# Design review: a nanobody against the HicB-like protein from Pasteurellaceae

Target, HicB-like protein (Pasteurellaceae): MATKQQPNIIYIDHYPAIVSYVPELKMFRGKFLNTTGYCDFIADSVVGLYQEGKISLDEYLADCRENGIVAFEQEKQKTFTLRYDETLSELVTQQAKARGISINHLIIEAIEQHLAQRL

Starting nanobody, numbered sequentially along the chain: EVQLVESGGGLVQPGGSLRLSCAASGFTRPPFRRAWFRQAPGKEREFVAESILFREPSYGASVVGRFTMSRDDSKNTVYLQMNSLRAEDTAVYYCAASRHSFRPSKYYYWGQGTLVTVSS

A model of the two together, with the target as the first chain:
Amino acid sequence: MATKQQPNIIYIDHYPAIVSYVPELKMFRGKFLNTTGYCDFIADSVVGLYQEGKISLDEYLADCRENGIVAFEQEKQKTFTLRYDETLSELVTQQAKARGISINHLIIEAIEQHLAQRL
Amino acid sequence: EVQLVESGGGLVQPGGSLRLSCAASGFTRPPFRRAWFRQAPGKEREFVAESILFREPSYGASVVGRFTMSRDDSKNTVYLQMNSLRAEDTAVYYCAASRHSFRPSKYYYWGQGTLVTVSS
Repeated sequence: MATKQQPNIIYIDHYPAIVSYVPELKMFRGKFLNTTGYCDFIADSVVGLYQEGKISLDEYLADCRENGIVAFEQEKQKTFTLRYDETLSELVTQQAKARGISINHLIIEAIEQHLAQRL
Repeated sequence: EVQLVESGGGLVQPGGSLRLSCAASGFTRPPFRRAWFRQAPGKEREFVAESILFREPSYGASVVGRFTMSRDDSKNTVYLQMNSLRAEDTAVYYCAASRHSFRPSKYYYWGQGTLVTVSS
């Protein structure tokens, strides 16, 4: 039975961190997402990842507070031009209007739903 | 207990080369940051180089292009290859380490230093 490739994200105090295995160290690396500085941790077990991640996060946040540094990047948005035909444009516009949201919001929601289904 | 031990210092002529080593012990896992600093007599401590796990090394402006830092995590040791040495490179070289990937100086552990003298 084939196993699907899935992102390895854990949450520590509601902050997401991506986890990967590091073969040369025989350990796991965690990296908190969207930080302005580096906030990484390393452990040899899943329990250790949560423990080390909590320590790293708390000390990172404390250091940011002490030095007046914003701990996470703000409003980091990506922009690209999406092209689609008139028929799809009408459907997208109609659905966004019916739900009281922007076209941009609808597209983001659809992307997020698609990615969540591939867990 | 955490210990950092530098070695490889000595007397070298201008234009020469030296390789410094810093062995770390007492860490339960590889420290994220390994760094070299130096201090010449009567001067402030100066950043030389750093290596952060999973990141590219960085160098101080005065040494970039001449010094190269490397790691051997199996020996818990870092190296500083110093080429094209100048009299201005004369200093005590200290290695430092931190458990954390972020850069708060309060978390650094320091070695005792090794003297490098560049002189004719």

Every structure and outcome below is computed by a prediction model; none has been tested at the bench.

## Pro104Ser

The first change replaces Pro104, in the binder's CDR3, with serine. Pro104 makes no lasting contact with the target.

When Pro104Ser is introduced into the starting design, predicted binding to the target improves. Ser104 now hydrogen-bonds to the target's Asp63. The likely reason is polarity: serine offers a hydroxyl to a nearby acid, which proline's side chain cannot. Ser104 is carried forward, and this mutant becomes the running best.

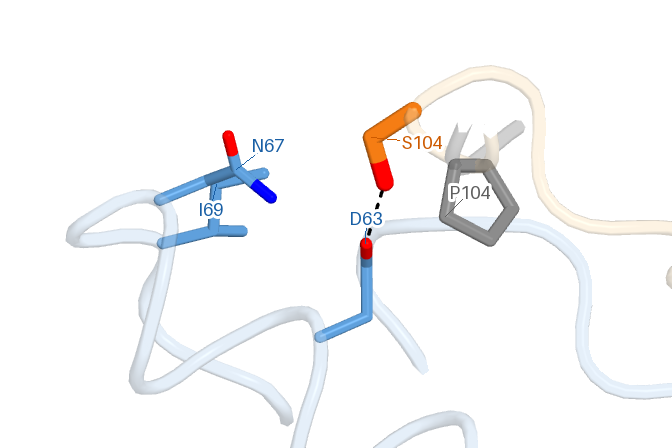
Close-up of Pro104Ser, with the old side chain in gray, the new one in orange and the target's Asp63, Asn67 and Ile69 in blue. These views use one predicted model apiece and draw its polar contacts as dashes; the discussion ignores those that don't recur across predictions.

## Phe54Tyr

Phe54 sits in CDR2 and packs against the target's Val22, Leu25, Arg29 and Ile42, a largely nonpolar patch. The change to tyrosine keeps the aromatic ring and adds a hydroxyl.

In silico, the Phe54Tyr variant's affinity falls far below that of the running best, so Phe54 stays. The model does not settle on a placement for this mutant, so its contacts cannot be read. A plausible inference is that the added polar group suits this greasy patch poorly.

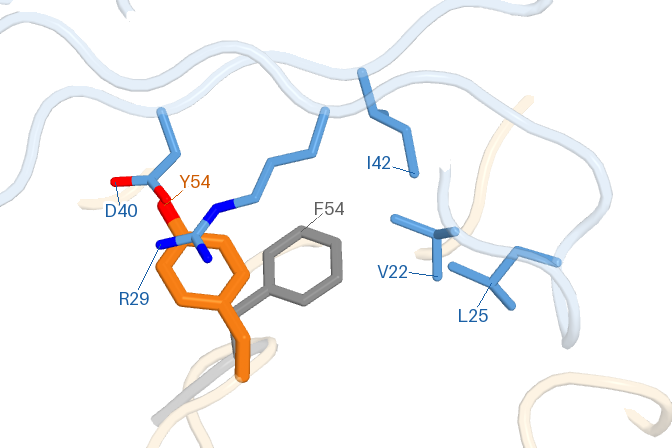
Close-up of Phe54Tyr, with the variant laid onto the earlier design's pose and the target's Val22, Leu25, Arg29, Asp40 and Ile42 shown.

## Ser101Gly/Ser104Gly

Two CDR3 serines become glycine together. The side chain of Ser101 hydrogen-bonds to the backbone of the target's Tyr38 and Asp40 and also packs on Asp40. Ser104 holds its hydrogen bond to Asp63.

Of the two, the running best and the Ser101Gly/Ser104Gly variant, the better predicted binder of the target is the running best, by a wide margin. Gly101 keeps only a backbone-to-backbone hydrogen bond with Tyr38, and Gly104 has no lasting contact. Elsewhere, the binder's His100 gains hydrogen bonds to the backbone of Glu59 and Tyr60 and packs on Tyr60, while Arg29 loses its hydrogen bond to the backbone of Ile42 and Phe102 no longer packs on Glu59. Losing two hydroxyls probably costs more than His100 recovers, but the pair cannot be separated here. Both serines remain.

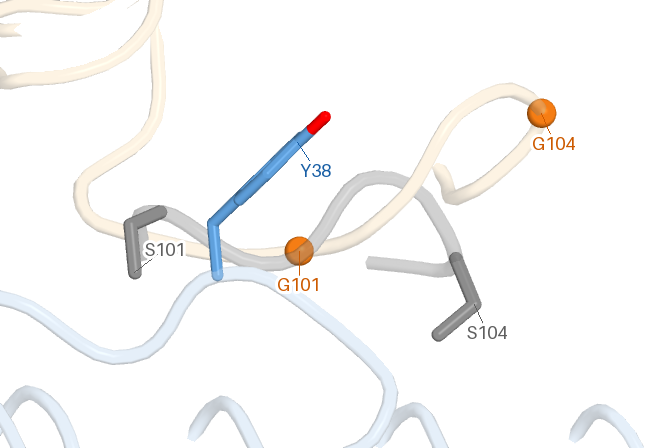
Close-up of Ser101Gly/Ser104Gly, with the old binder laid onto the new pose and the target's Tyr38 shown.

## Arg55Glu/Ser101Pro

Arg55, in CDR2, packs on the target's Tyr38 and forms a salt bridge with Asp40, although it also lies close to two like charges, Arg29 and Lys31. Here it becomes glutamate, while Ser101, with its hydrogen bonds around Tyr38 and Asp40, becomes proline.

When Arg55Glu/Ser101Pro is introduced into the running best, predicted binding to the target declines sharply. The running best is unchanged. No reliable placement emerges, so the new contacts are unknown. Glutamate cannot form the salt bridge to Asp40, and proline's side chain cannot hydrogen-bond, so either change could contribute; this mutant does not say which matters more.

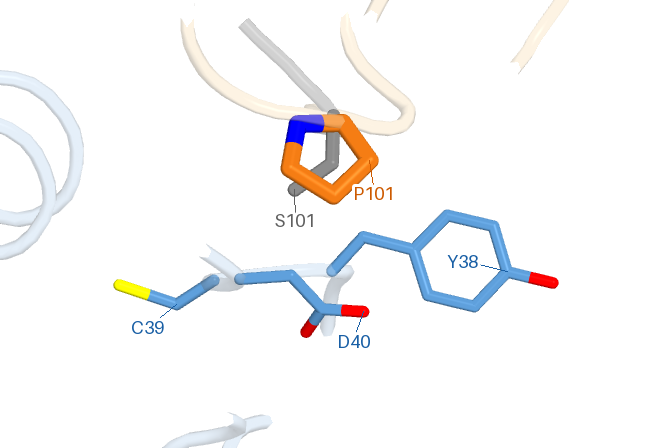
Close-up of Ser101Pro from the double mutant, with the target's Tyr38, Cys39 and Asp40 shown.

## Phe32Tyr

Phe32, in CDR1, packs on the target's Asp40, Phe41 and Ile42. As at position 54, the change to tyrosine adds one hydroxyl to an aromatic ring.

In silico, the Phe32Tyr variant's affinity drops far below the running best, and Phe32 is kept. The predicted pose is too uncertain to show what Tyr32 touches. The hydroxyl may be unwelcome beside Phe41 and Ile42, but the contacts cannot confirm it.

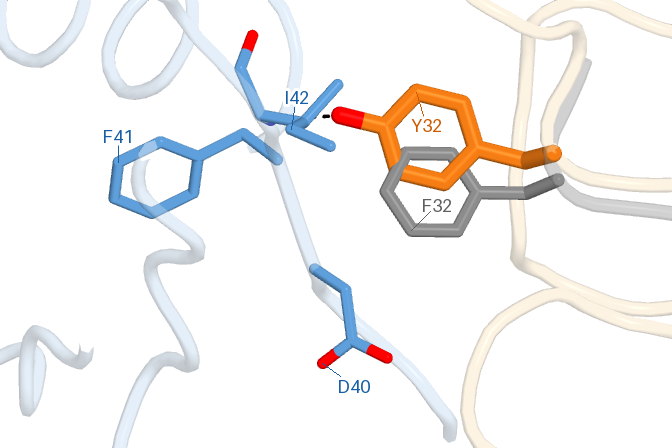
Close-up of Phe32Tyr, with the target's Asp40, Phe41 and Ile42 shown.

## Arg29Phe

The binder's Arg29, in CDR1, packs on the target's Met27, Ile42 and Glu52. It also forms a salt bridge with Glu52 and a hydrogen bond to the backbone of Ile42. The change to phenylalanine gives up both polar links.

Of the two, the running best and the Arg29Phe variant, the better predicted binder of the target is the variant. Phe29 packs on Met27, Ile42, Ala43, Asp44 and Glu52, a broader set of neighbors. Nearby, Pro30 now packs on Met27, and Arg103 packs on Tyr38. The inference is that aromatic packing against this partly nonpolar surface outweighs the lost salt bridge. Phe29 joins the running best.

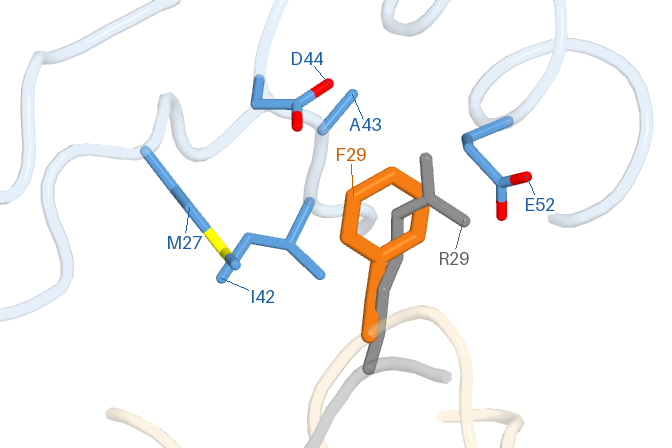
Close-up of Arg29Phe, with the target's Met27, Ile42, Ala43, Asp44 and Glu52 shown.

## Phe54Tyr, alongside Phe29

The tyrosine change at position 54 returns in the new background, where Phe54 packs on the target's Val22 and Arg29.

When Phe54Tyr is introduced into the running best, predicted binding to the target again declines sharply, and Phe54 stays. This time the contacts are visible: Tyr54 keeps the packing on Val22 and Arg29 and adds a hydrogen bond to Glu24. The extra bond does not rescue the mutant, which fits the idea that a polar hydroxyl carries a cost here.

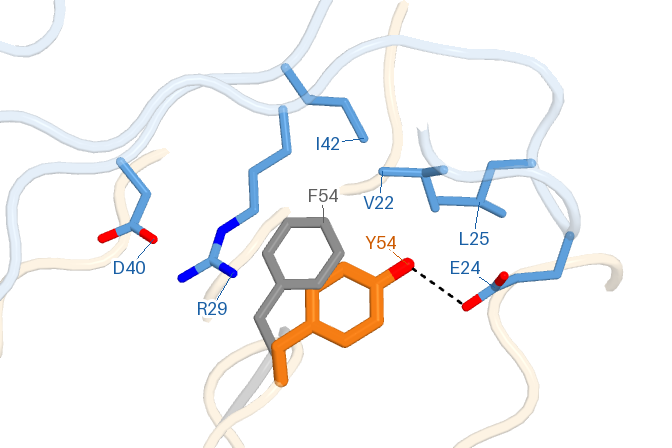
Close-up of Phe54Tyr in the Phe29 background, with the target's Val22, Glu24, Leu25, Arg29, Asp40 and Ile42 shown.

## Phe102Glu

Phe102, in CDR3, packs on the target's Glu59, Tyr60 and Asp63. The change puts a negative charge in this acidic neighborhood.

In silico, the Phe102Glu variant's affinity declines greatly relative to the running best, which keeps Phe102. Glu102 packs on Asp63 but sits close to the like charge of Glu59. His100 gains packing on Ile55 and Ser56, and the backbone of Ser104 hydrogen-bonds to Asp63. Against that, Ser101 loses its hydrogen bond to the backbone of Tyr38 and its packing on Asp40, and Arg103 leaves Tyr38. Repulsion between acids is the likely problem.

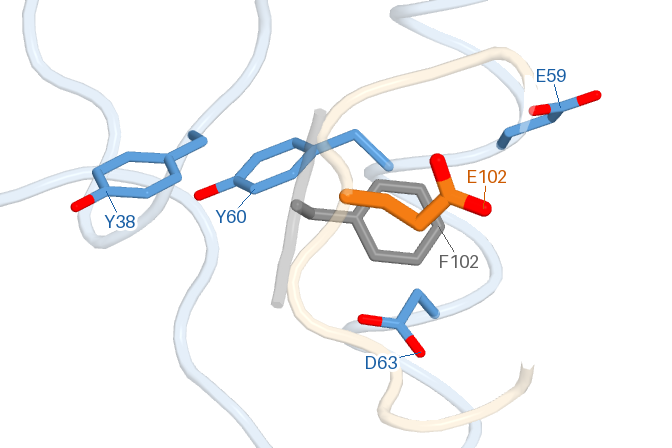
Close-up of Phe102Glu, with the target's Tyr38, Glu59, Tyr60 and Asp63 shown.

## Phe29Arg/Ser101Pro

This mutant restores arginine at position 29, removing the phenylalanine that packs on Met27, Ile42, Ala43, Asp44 and Glu52. It also replaces Ser101 and its hydrogen bonds to the backbone of Tyr38 and Asp40 with proline.

Of the two, the running best and the Phe29Arg/Ser101Pro variant, the better predicted binder of the target is the running best. Arg29 regains the salt bridge with Glu52 but packs on that residue alone, while Pro101 packs on Tyr38 and Asp40. Phe54 gains Ile42; Pro30 loses Met27 and Arg103 loses Tyr38. Narrower packing and missing hydrogen bonds both fit the decline, with no way to divide the blame. Phe29 and Ser101 stay.

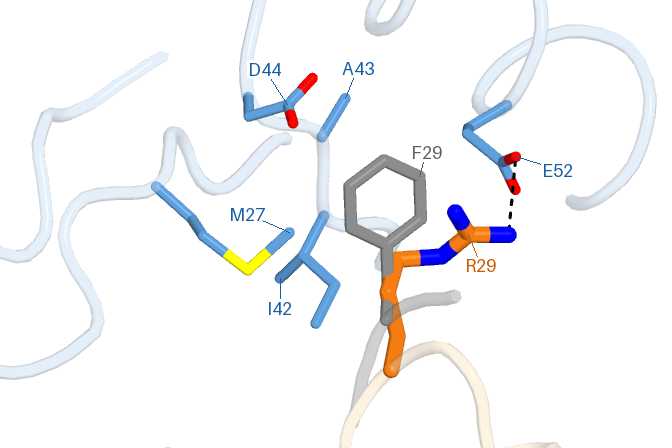
Close-up of Phe29Arg from the double mutant, with the target's Met27, Ile42, Ala43, Asp44 and Glu52 shown.

## Ile52Val

Ile52, in CDR2, packs on the target's Tyr38. Valine is also nonpolar, but slightly smaller.

When Ile52Val is introduced into the running best, predicted binding to the target declines, and Ile52 is retained. Val52 still packs on Tyr38, so the listed contacts do not explain the result. Slightly less filling of the space beside Tyr38 is possible, no more than that.

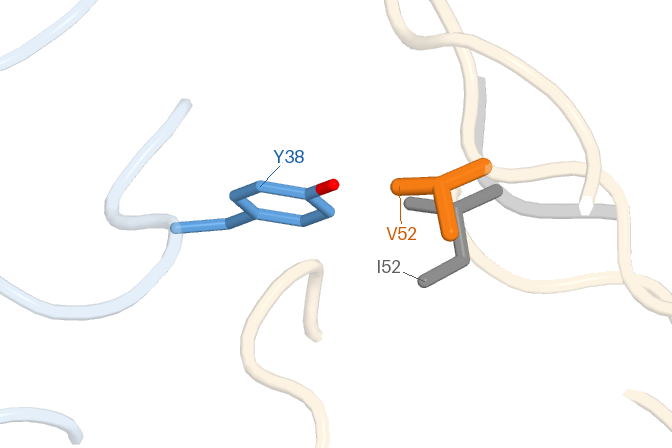
Close-up of Ile52Val, with the target's Tyr38 shown.

## Ser101Pro

Proline at position 101 now comes alone, against a serine that hydrogen-bonds to the backbone of Tyr38 and Asp40 and packs on Asp40.

In silico, the Ser101Pro variant's affinity declines relative to the running best, so Ser101 remains. Pro101 packs on Tyr38, Cys39 and Asp40, and His100 gains packing on Ser56. The wider packing evidently does not make up for the loss, probably because proline's side chain cannot replace serine's hydrogen bonds.

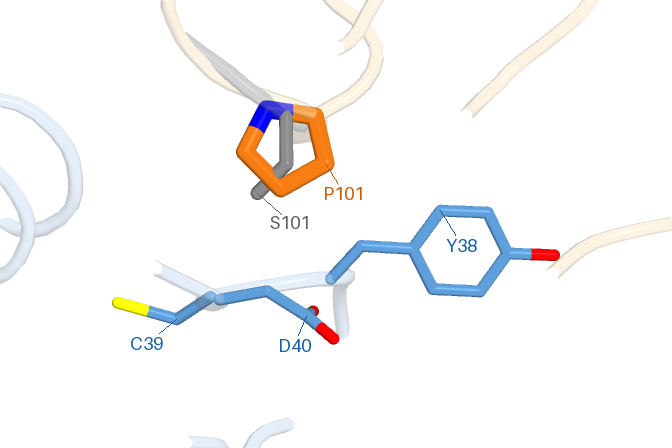
Close-up of Ser101Pro as a single change, with the target's Tyr38, Cys39 and Asp40 shown.

## His100Arg/Phe102His

Two CDR3 residues change together. His100 has only marginal contact with the target's Glu59, while Phe102 packs on Glu59, Tyr60 and Asp63.

Of the two, the running best and the His100Arg/Phe102His variant, the better predicted binder of the target is the variant. Arg100 packs on Ser56 and Glu59 and forms a salt bridge with Glu59. His102 keeps all of Phe102's packing, adds a hydrogen bond to Asp63 and forms a backbone-to-backbone hydrogen bond with Tyr38. Ser101 loses its hydrogen bond to the backbone of Tyr38, and Arg103 its packing there. More polar and charged partners for an acidic surface are the likely gain, though the two changes share the credit. Both enter the running best.

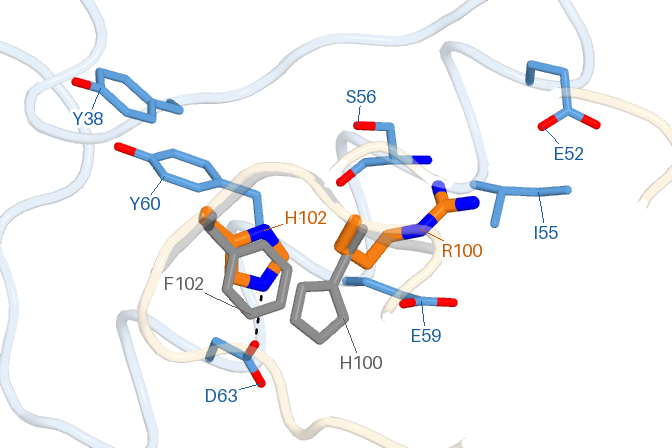
Close-up of His100Arg/Phe102His, with the target's Tyr38, Glu52, Ile55, Ser56, Glu59, Tyr60 and Asp63 shown.

## Arg100Lys

This change keeps the positive charge at position 100 but swaps arginine, with its packing on Ser56 and Glu59 and its salt bridge to Glu59, for lysine.

When Arg100Lys is introduced into the running best, predicted binding to the target declines sharply; Arg100 stays. Lys100 packs on Glu59 only, without the salt bridge. Ser101 loses a hydrogen bond to Asp40, and His102 its backbone bond with Tyr38. Positive charge alone seems insufficient here: arginine's larger, flat charged group appears to suit the site better.

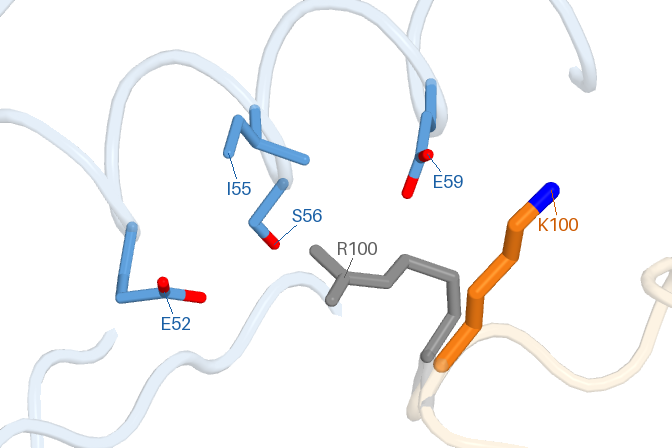
Close-up of Arg100Lys, with the target's Glu52, Ile55, Ser56 and Glu59 shown.

## Pro30Asp/Leu53Trp

Pro30, in CDR1, packs on the target's Met27 and becomes aspartate. Leu53, in CDR2, only grazes Leu25 and Ile42 and becomes tryptophan.

In silico, the Pro30Asp/Leu53Trp variant's affinity falls far below the running best, which keeps Pro30 and Leu53. Asp30 has no lasting contact, whereas Trp53 packs on Leu25 and Ile42. Phe54 also gains Ile42 and Ser104 a hydrogen bond to Asp63, while His102 stops packing on Glu59. Losing nonpolar contact with Met27 may hurt, but the added contacts leave the size of the decline unexplained.

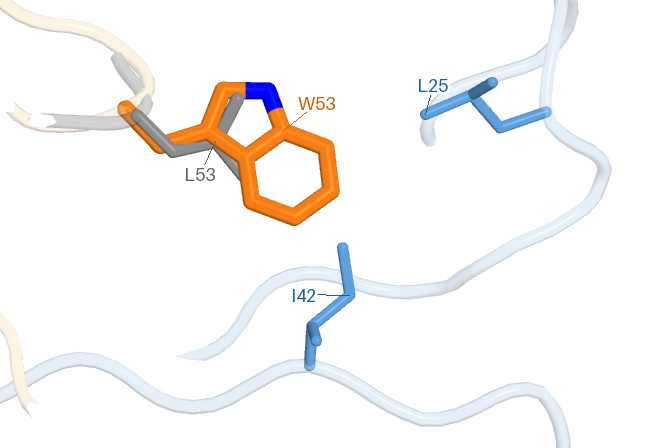
Close-up of Leu53Trp from the double mutant, with the target's Leu25 and Ile42 shown.

## Arg55Pro

Arg55 still packs on Tyr38 and pairs with Asp40, despite the nearby positive charges of the target's Arg29 and Lys31. Proline removes its charge.

Of the two, the running best and the Arg55Pro variant, the better predicted binder of the target is the running best, by a large margin. Pro55 retains the packing on Tyr38 but not the salt bridge. Arg100 gains a salt bridge with Glu52, which does not compensate. Losing the charge pair with Asp40 is the likely cause, and Arg55 stays.

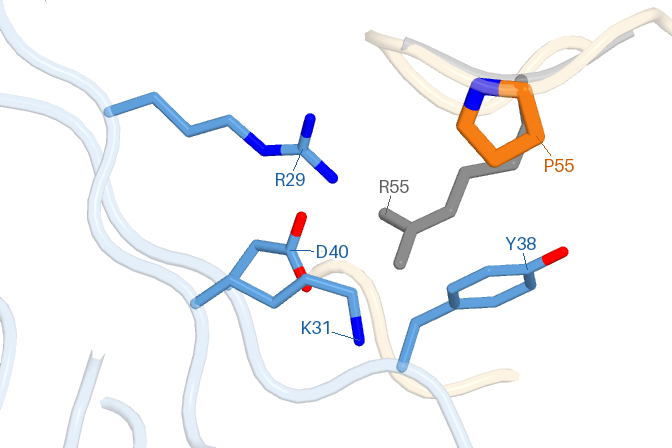
Close-up of Arg55Pro, with the target's Arg29, Lys31, Tyr38 and Asp40 shown.

## Ser101Tyr

Ser101 now hydrogen-bonds to both the backbone and the side chain of Asp40 and packs on it. Tyrosine keeps a hydroxyl but is far bulkier.

When Ser101Tyr is introduced into the running best, predicted binding to the target declines sharply, leaving Ser101 in place. Tyr101 packs on Tyr38 and loses the Asp40 contacts. Phe32 also packs on Tyr38, the backbone of Leu53 hydrogen-bonds to it, and Arg100 gains a salt bridge with Glu52. Arg55, however, loses its salt bridge with Asp40 and moves away from Arg29 and Lys31. Tyrosine's bulk probably disturbs the arrangement around Asp40.

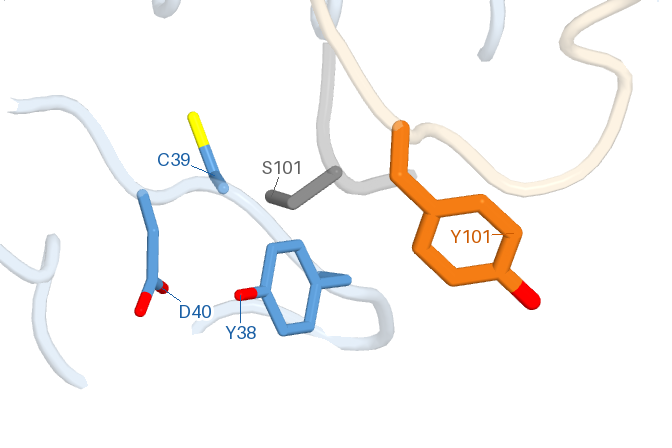
Close-up of Ser101Tyr, with the target's Tyr38, Cys39 and Asp40 shown.

## The overall best

The best design is the one carrying Arg29Phe, His100Arg, Phe102His and Pro104Ser. Its predicted binding is far better than the starting design's, and its interface is modelled with confidence.

Final nanobody: EVQLVESGGGLVQPGGSLRLSCAASGFTFPPFRRAWFRQAPGKEREFVAESILFREPSYGASVVGRFTMSRDDSKNTVYLQMNSLRAEDTAVYYCAASRRSHRSSKYYYWGQGTLVTVSS

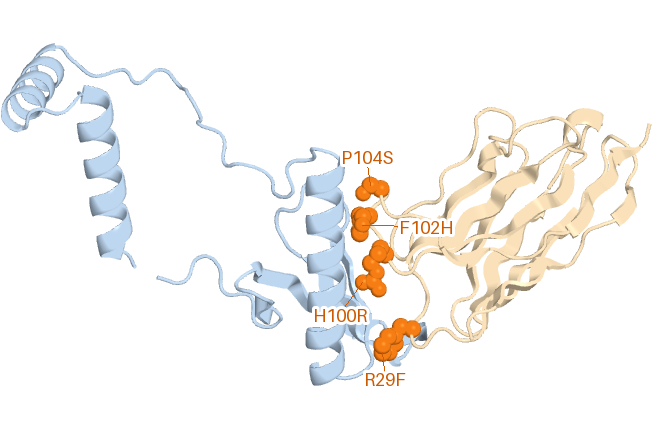
The whole final complex, with the target in pale blue, the binder in pale orange and the side chains that differ from the start as orange spheres.

## What this target wants from a binder

The predictions favor aromatic, nonpolar side chains from CDR1 and the tip of CDR2. Phe29 covers the surface from Met27 to Glu52, Phe32 packs on Asp40, Phe41 and Ile42, and Phe54 meets Val22 and Arg29. Tyrosine is best avoided at 32 and 54. Ile52 is favored over valine beside Tyr38, for reasons the contacts leave open.

Around Asp40, they favor a small hydroxyl side chain at 101 and arginine at 55. Proline at either position is predicted to weaken binding, as is tyrosine at 101; glycine at 101 and glutamate at 55 fare badly too, but only in double mutants.

Facing the acidic helix residues Glu59 and Asp63, they favor arginine at 100, with lysine a poor substitute, and histidine at 102, though that histidine is tested only together with Arg100. Glutamate at 102 is one to avoid. Serine at 104 is favored over proline, although its hydrogen bond to Asp63 is not among the final design's modelled contacts. Pro30 and Leu53 are safest left alone until their changes are tested separately.